Scientist: What is the target, and how does the starting design sit on it?

Colleague: The target is a DNA-binding transcriptional regulator of the MarR family, from Eubacteriales. Structures and binding effects here are all computed, best read as reasonable guesses from a structure prediction model rather than measurements.

Target sequence: MNYNKEMNKTNVEFGDMPPQAFLLGLLSAFDNRYQAAADEYLKEITWKQFFAIICINLCKEAPTINELSDVMGSSHQNVKQILLRLEKKGFIATFEDEKDKRKQRIYVTDAARNFLETNDNNGQQSQYVIGRIFEGIDEKSLMTTIQTIMKMERNLNEL
Starting design, a 75-residue minibinder: SREEFRRRMAELMLRIFKRYFRENGGSEEEIERLARIFRRFRGDEERRELFDFLREHGDRTLVRLAAGARAFEFL

Predicted structure:
């Protein structure tokens, strides 16, 4: 175990748990690298913009900004910036909530639906990338990793 | 094949969701409803039905997992 050499031997408040910090760093680095790869094959939009479209389209009713932020796990500020860029491209539009006219609800336009259909045809590119990323990883290791990250996310969501 | 891949991924996702419900106090009725959605799974309507079910009977972790799975074309 690489305990960061000799540092923090006496710092018990922050623990001697370098595997946890190492994993968080790996998750951040992996996510950044994957988003860059996805931005490249998506071309017209970023991964985060694509993910927003996916989340809106999964909602049974057009979500509010608060509902979308909760689904995405992103701050209201980040979601607003994503939505501004998508609205500029004509991929989303808003309308007033029927019950609270100060609230805006978000829907996906036909332009975005057409893009999603094209992305379904490009789904082979994403499946190829995913296949290469997971080469040599057995199902048991993958399932354990998934369960661990789900527990981590649940703990994080309770903060 | 693409159809076989999707079937295998749906089976994996169902196992993950069922285990999560059992570990976090989900009822057997909820687990059976979830399984029925996966058995009927055909397209966007069932995706929205699943998403709505997870928002109502699951939690943020499952909702975000399902959204991620759709974004990566597993569902």

The binder's helix 1 lies along the target's Met143, Ile146 and Met150, with Tyr20 and Asn24 near Arg154. Helix 3 covers Asn57 and Leu58 with Arg48 and Phe51. Helix 4 brings Arg64 to Asp70 and Glu153, and sets Ala71 and Phe72 against a greasy patch around Trp47. This is the first working design.

Scientist: The first variant combines Arg2Ile, Asp59Gln, Ala71Leu and Glu73Asp. How does it do?

Colleague: It ranks far worse, so the working design stays. The model cannot place this variant reliably, so its new contacts are unknown. Before the edits, the binder's Ala71 nestles against the target's Trp47, Phe51 and Ile54, and Asp59 pairs with Arg154. Bulkier leucine may crowd that pocket, but four edits came together and none can be singled out.

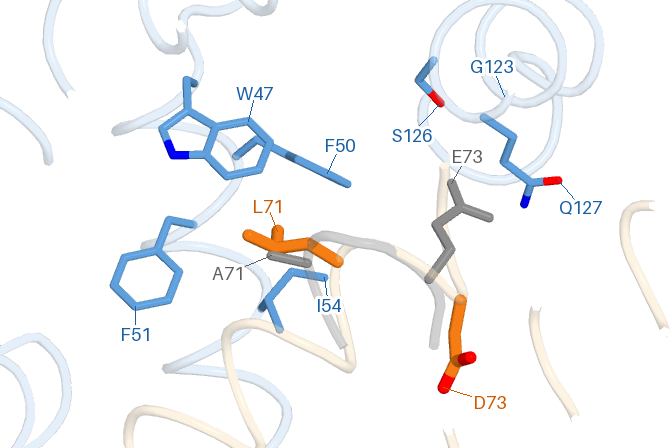
Ala71Leu and Glu73Asp on the binder (old side chains gray, new ones orange), with target residues including Trp47, Phe51 and Gln127 in blue. Each close-up shows one of several predicted models, with close polar atoms joined by dashes; the text goes by what most predictions agree on, which may be fewer bonds.

Scientist: Next is Arg47Tyr alone, on helix 3, where the arginine only grazes the target's Leu58. What changes?

Colleague: This one is predicted to bind better, and Tyr47 is carried forward. The tyrosine now rests against Leu58, probably because an aromatic ring suits a greasy neighbor better than a charged chain does. Not everything improves: Arg64 loses its salt bridge with Asp70.

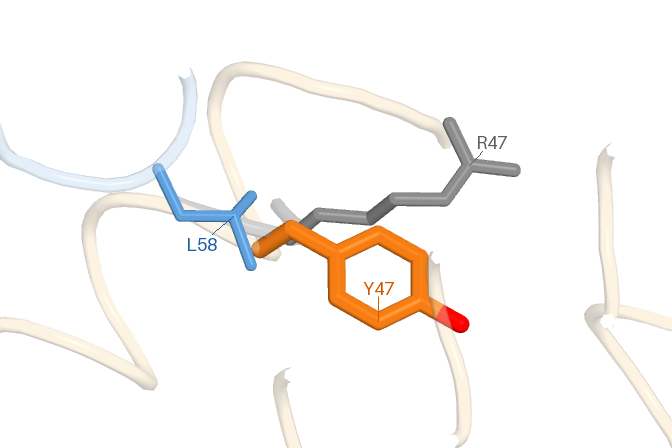
Arg47Tyr on the binder, beside the target's Leu58.

Scientist: Asp44Glu, also on helix 3, adds a little length near the target's Asn57. Does that matter?

Colleague: By the model it is neutral, and Asp44 stays. Glu44 gains a hydrogen bond to Asn57, while Tyr47 loses its contact with Leu58. Those two shifts may offset each other.

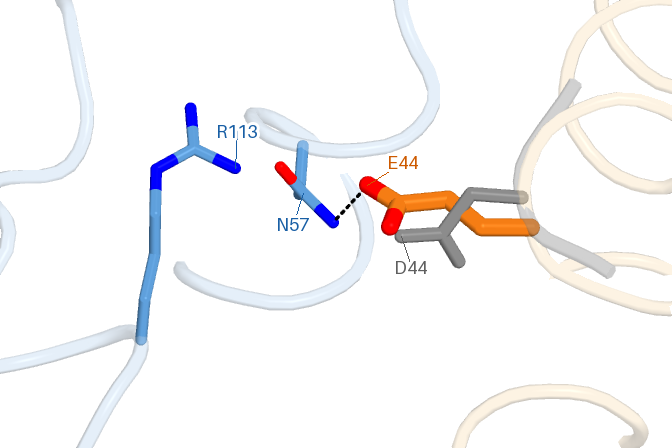
Asp44Glu on the binder, with the target's Asn57 and Arg113.

Scientist: And Phe51Leu? That phenylalanine touches the target's Leu58, Cys59 and Val71.

Colleague: Far less likely to bind, by the model; Phe51 stays. Leu51 keeps Leu58 but loses Cys59 and Val71. With no other edit in play, the likely reason is size: leucine is too small to cover all three.

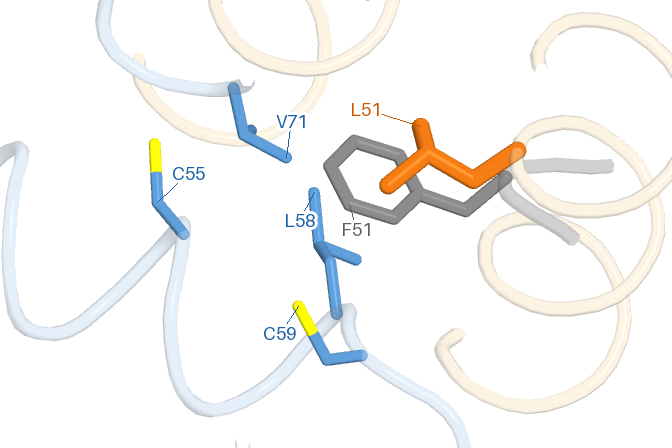
Phe51Leu on the binder, with the target's Cys55, Leu58, Cys59 and Val71.

Scientist: Now three edits together: Arg19Glu on helix 1, and Arg60Pro and Phe74Ile on helix 4.

Colleague: The variant is superior by the score, and all three edits join the working design. Its contacts don't explain why. Arg19 gives up the target's Gln147, Arg60 gives up a salt bridge with Asp70, and Ile74 keeps only Phe50 where Phe74 also reached Ile54 and Leu116. The contacts given up are apparently dispensable, but the gain can't be assigned to any one edit.

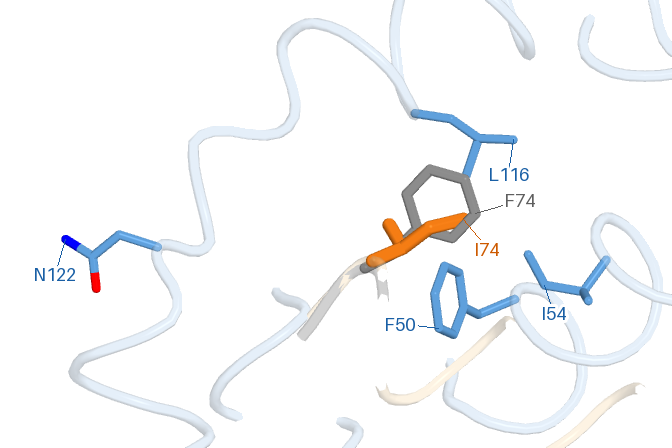
Phe74Ile on the binder, with the target's Phe50, Ile54, Leu116 and Asn122.

Scientist: The next variant has Asp52Gly, Arg64Glu and Ala67Arg. Arg64 holds the backbone of the target's Asp70 and Val71, and Ala67 sits on Phe51.

Colleague: Predicted to be strongly deleterious, so none is kept. No reliable placement comes out of the model. Arg64Glu swaps a positive charge for a negative one close to Asp70, which probably repels, though the other two edits may contribute.

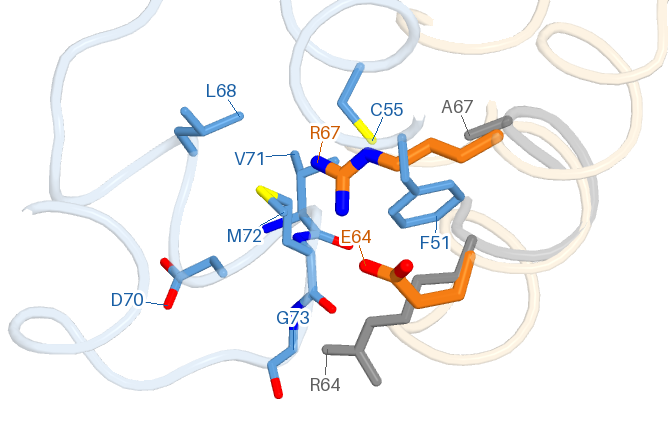
Arg64Glu and Ala67Arg, laid onto the working design's pose, near the target's Phe51, Asp70, Val71 and Gly73.

Scientist: What about Phe51Ile, Ala67Tyr and Ile74Lys as a set?

Colleague: The set ranks far worse and is dropped. Ile51 keeps only the target's Leu58, much as leucine did there. Tyr67 gains Cys55, Leu58, Cys59 and Val71, and Lys74 moves from Phe50 to Ile54. Those gains evidently don't compensate. Losing the phenylalanine's bulk is a plausible cause, since Phe51Leu alone also ranked far worse, but this set doesn't isolate it.

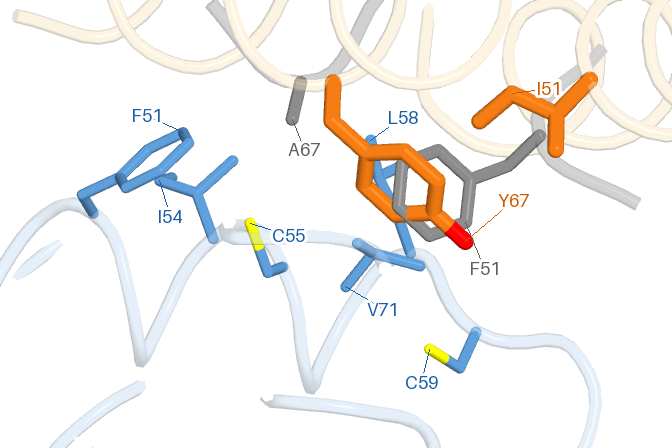
Phe51Ile and Ala67Tyr on the binder, with the target's Phe51, Cys55, Leu58, Cys59 and Val71.

Scientist: Arg70Tyr, then, on helix 4, against the target's Ile54 and Leu58?

Colleague: No real difference in predicted binding, and Arg70 stays. Tyr70 touches the same two residues, so either side chain seems able to cover them.

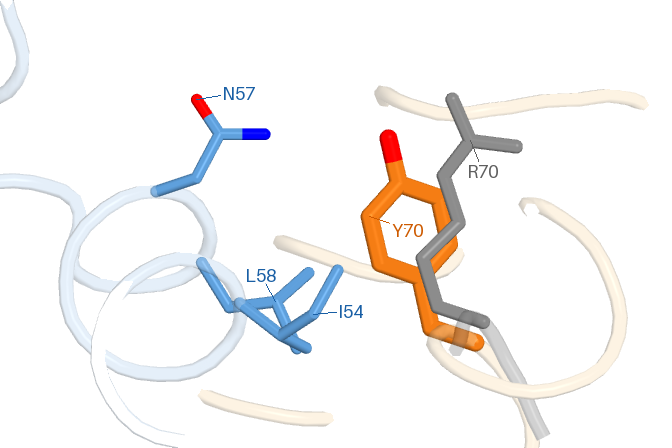
Arg70Tyr on the binder, with the target's Ile54, Asn57 and Leu58.

Scientist: Three more on helix 4: Arg64Ile, Ala71Asp and Phe72Lys. Ala71 now sits on the target's Phe50, and Phe72 on Tyr34 and Ile130.

Colleague: By the score this is inferior by a wide margin, and the working design is unchanged. The model again finds no dependable placement. Asp71 and Lys72 would put charges against greasy residues, a likely penalty, while Ile64 cannot replace arginine's hydrogen bonds. The shares can't be separated.

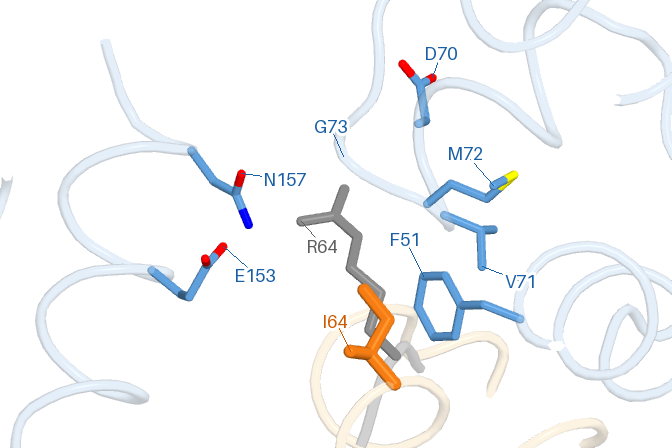
Arg64Ile on the binder, with target residues including Asp70, Val71, Gly73 and Glu153.

Scientist: Phe17Leu is on helix 1, but without a steady target contact. Does it register?

Colleague: It ranks about level, and Phe17 remains. Leu17 doesn't touch the target either, which fits the flat result. Contacts shift elsewhere: Arg6 gains a salt bridge with Asp120, while Leu75 loses Phe50.

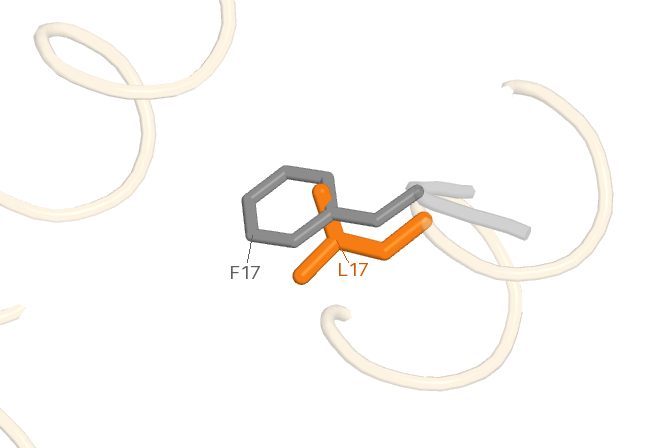
Phe17Leu on the binder, with no target residue close enough to be drawn.

Scientist: Next come Leu12Arg on helix 1, Arg48Phe on helix 3 and Leu65Ile on helix 4.

Colleague: The combination is predicted to bind worse, and isn't carried forward. Arg12 keeps the target's Met143 and adds a salt bridge with Glu139, and Ile65 still meets Met150. Phe48 keeps Leu58 but loses the hydrogen bonds Arg48 made to Asn57's side chain and backbone. That lost polarity is the likeliest cost, though not an isolated one.

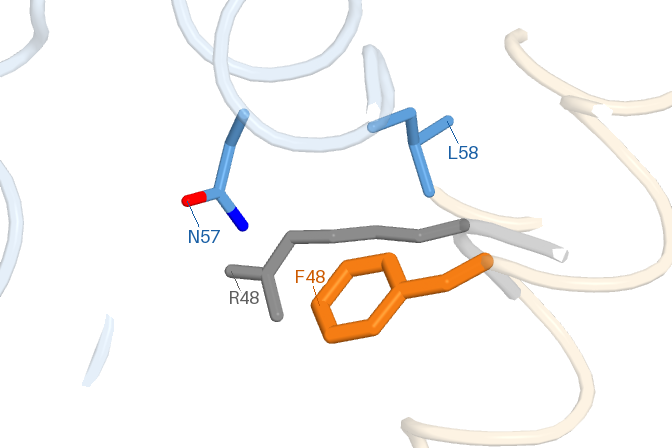
Arg48Phe on the binder, with the target's Asn57 and Leu58.

Scientist: And Leu12Phe, Arg64Tyr and Ala71Arg together?

Colleague: Far worse in the ranking; the working design stands. Once more the model offers no trustworthy placement. Arg71 would bring bulk and charge to the spot where Ala71 meets the target's Phe50, a probable problem, but Tyr64 also gives up arginine's charge, and the edits can't be told apart.

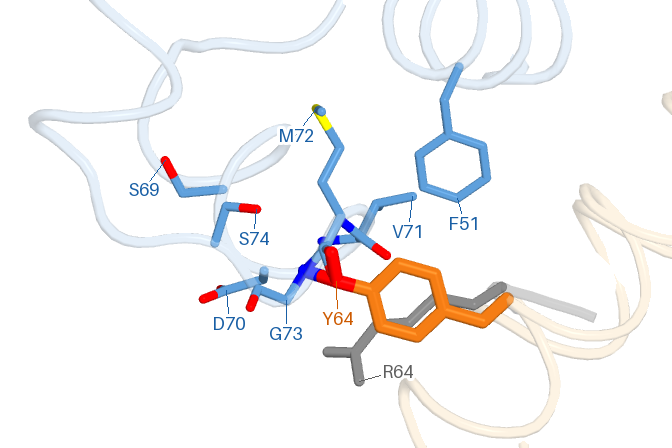
Arg64Tyr on the binder, with target residues including Asp70, Val71, Met72 and Gly73.

Scientist: Four edits now: Asn24Asp on helix 1, Asp44Glu again, Asp59Leu in the loop and Leu65Met on helix 4.

Colleague: More likely to bind, by the model, and all four enter the working design. Asp24 forms a salt bridge with the target's Arg154, which Asn24 only grazed; opposite charges make that a sensible gain. Glu44 hydrogen-bonds to Asn57, Met65 stays on Met150, and Leu59 has no steady contact. Asp44Glu alone was neutral earlier, but the credit still can't be divided.

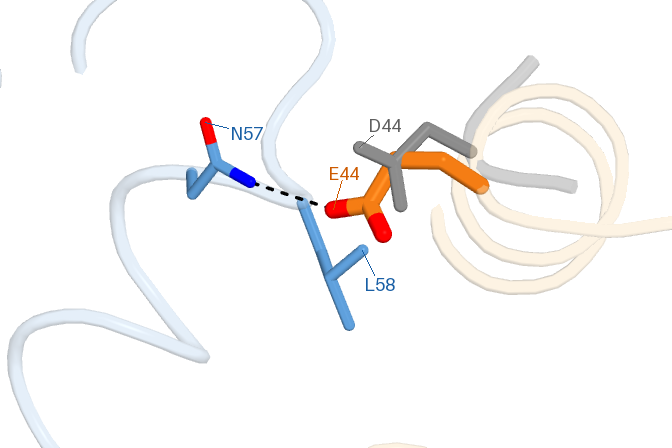
Asp44Glu on the binder, with the target's Asn57 and Leu58.

Scientist: Phe38Leu is on helix 2, away from the target. What does it do?

Colleague: Nothing much: it is predicted to be neutral, and Phe38 stays. Neither side chain touches the target. Elsewhere Asp24 loses its salt bridge with Arg154 while Tyr47 regains Leu58, a mixed picture that doesn't settle the matter.

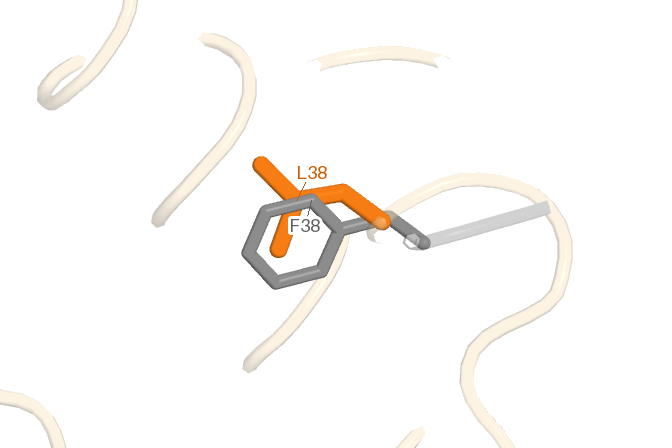
Phe38Leu on the binder, with no target residue close enough to be drawn.

Scientist: Then Tyr20Met and Glu23Gln on helix 1, with Arg48Met and Arg55Leu on helix 3.

Colleague: This variant is far inferior by the score, and all four are dropped. Its placement is unreliable. In the working design, Tyr20 lies on the target's Met150 and Arg154, Glu23 pairs with Arg154, Arg48 hydrogen-bonds to Asn57, and Arg55 covers Val71. Three of the edits remove a charge, which may weaken the polar contacts, but blame can't be divided.

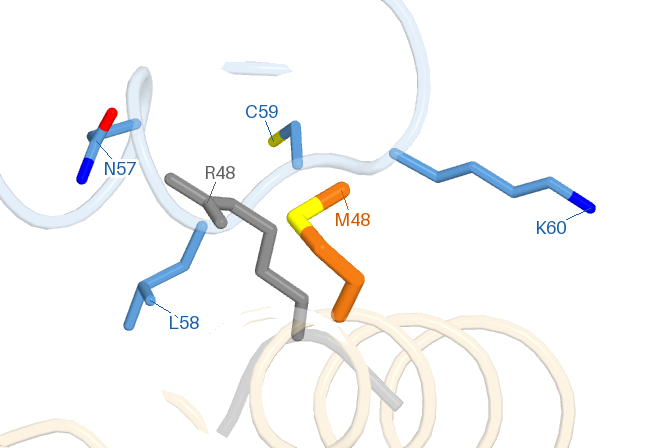
Arg48Met, laid onto the working design's pose, with the target's Asn57, Leu58, Cys59 and Lys60.

Scientist: What happens with Asp24Arg, Phe72Leu and Glu73Ser?

Colleague: The model expects weaker binding, so the working design holds. Arg24 now faces the target's Arg154, and like charges there probably hurt. Leu72 actually gains Trp47 and Ser126, and Ser73 escapes the like charge of Asp120, yet Arg2 loses its salt bridge with Asp120. No single edit is isolated.

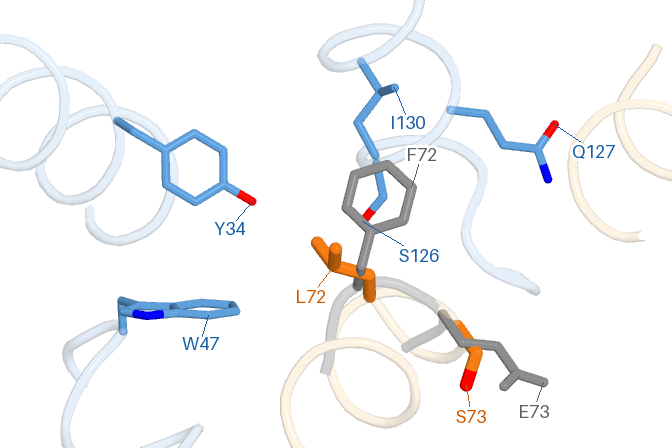
Phe72Leu and Glu73Ser on the binder, with the target's Tyr34, Trp47, Ser126, Gln127 and Ile130.

Scientist: And Glu11Arg, Arg64Gly and Phe72Leu?

Colleague: Ranked worse, and not kept. Gly64 has no side chain to replace Arg64's hydrogen bonds to the backbone of Asp70 and Val71, or its salt bridge with Glu153. That is the clearest loss. Residue 11 touches nothing either way, and Leu72 reaches Trp47, but the edits weren't tested apart.

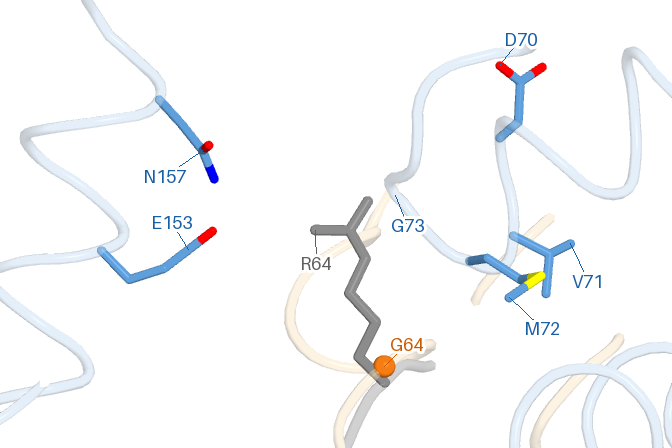
Arg64Gly on the binder, with target residues including Asp70, Val71, Gly73 and Glu153.

Scientist: So which design comes out on top?

Colleague: The one completed by the Asn24Asp, Asp44Glu, Asp59Leu and Leu65Met set, which also carries Arg47Tyr, Arg19Glu, Arg60Pro and Phe74Ile. It ranks far better than the start.

Final design: SREEFRRRMAELMLRIFKEYFREDGGSEEEIERLARIFRRFRGEEEYRELFDFLREHGLPTLVRMAAGARAFEIL

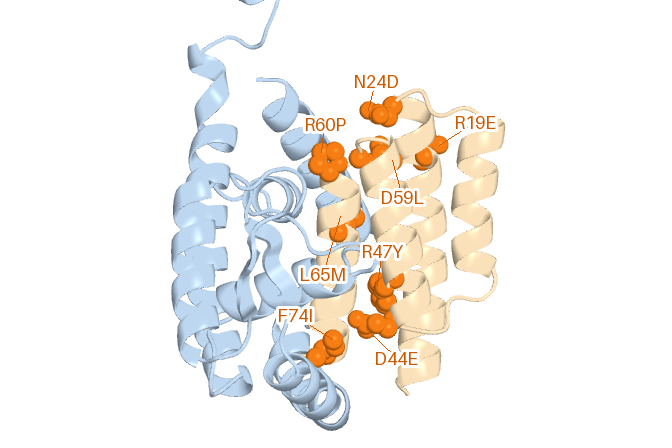
The whole final complex, target pale blue and binder pale orange, with the side chains that differ from the start as orange spheres.

Scientist: What does this target want from a binder?

Colleague: The predictions favor a large aromatic at binder position 51, over the target's Leu58, Cys59 and Val71. That is the firmest lesson, because leucine alone ranks far worse. Tyrosine at 47 is also favored on its own evidence.

Arginine looks best at 64, by the backbone of Asp70 and Val71: glutamate, isoleucine, tyrosine and glycine all rank worse, though always alongside other edits. Arginine at 48, by Asn57, has similar but thinner support. Near Arg154, a negative charge at 24 is favored over a positive one, again from grouped edits.

At 71, small alanine seems to suit the greasy pocket; leucine, aspartate and arginine all appear in variants that rank far worse. Avoid charge there, and probably at 72 and 74 too. Positions 17 and 38, off the interface, tolerate leucine, and 70 accepts arginine or tyrosine. Whether any of these designs really binds remains unknown.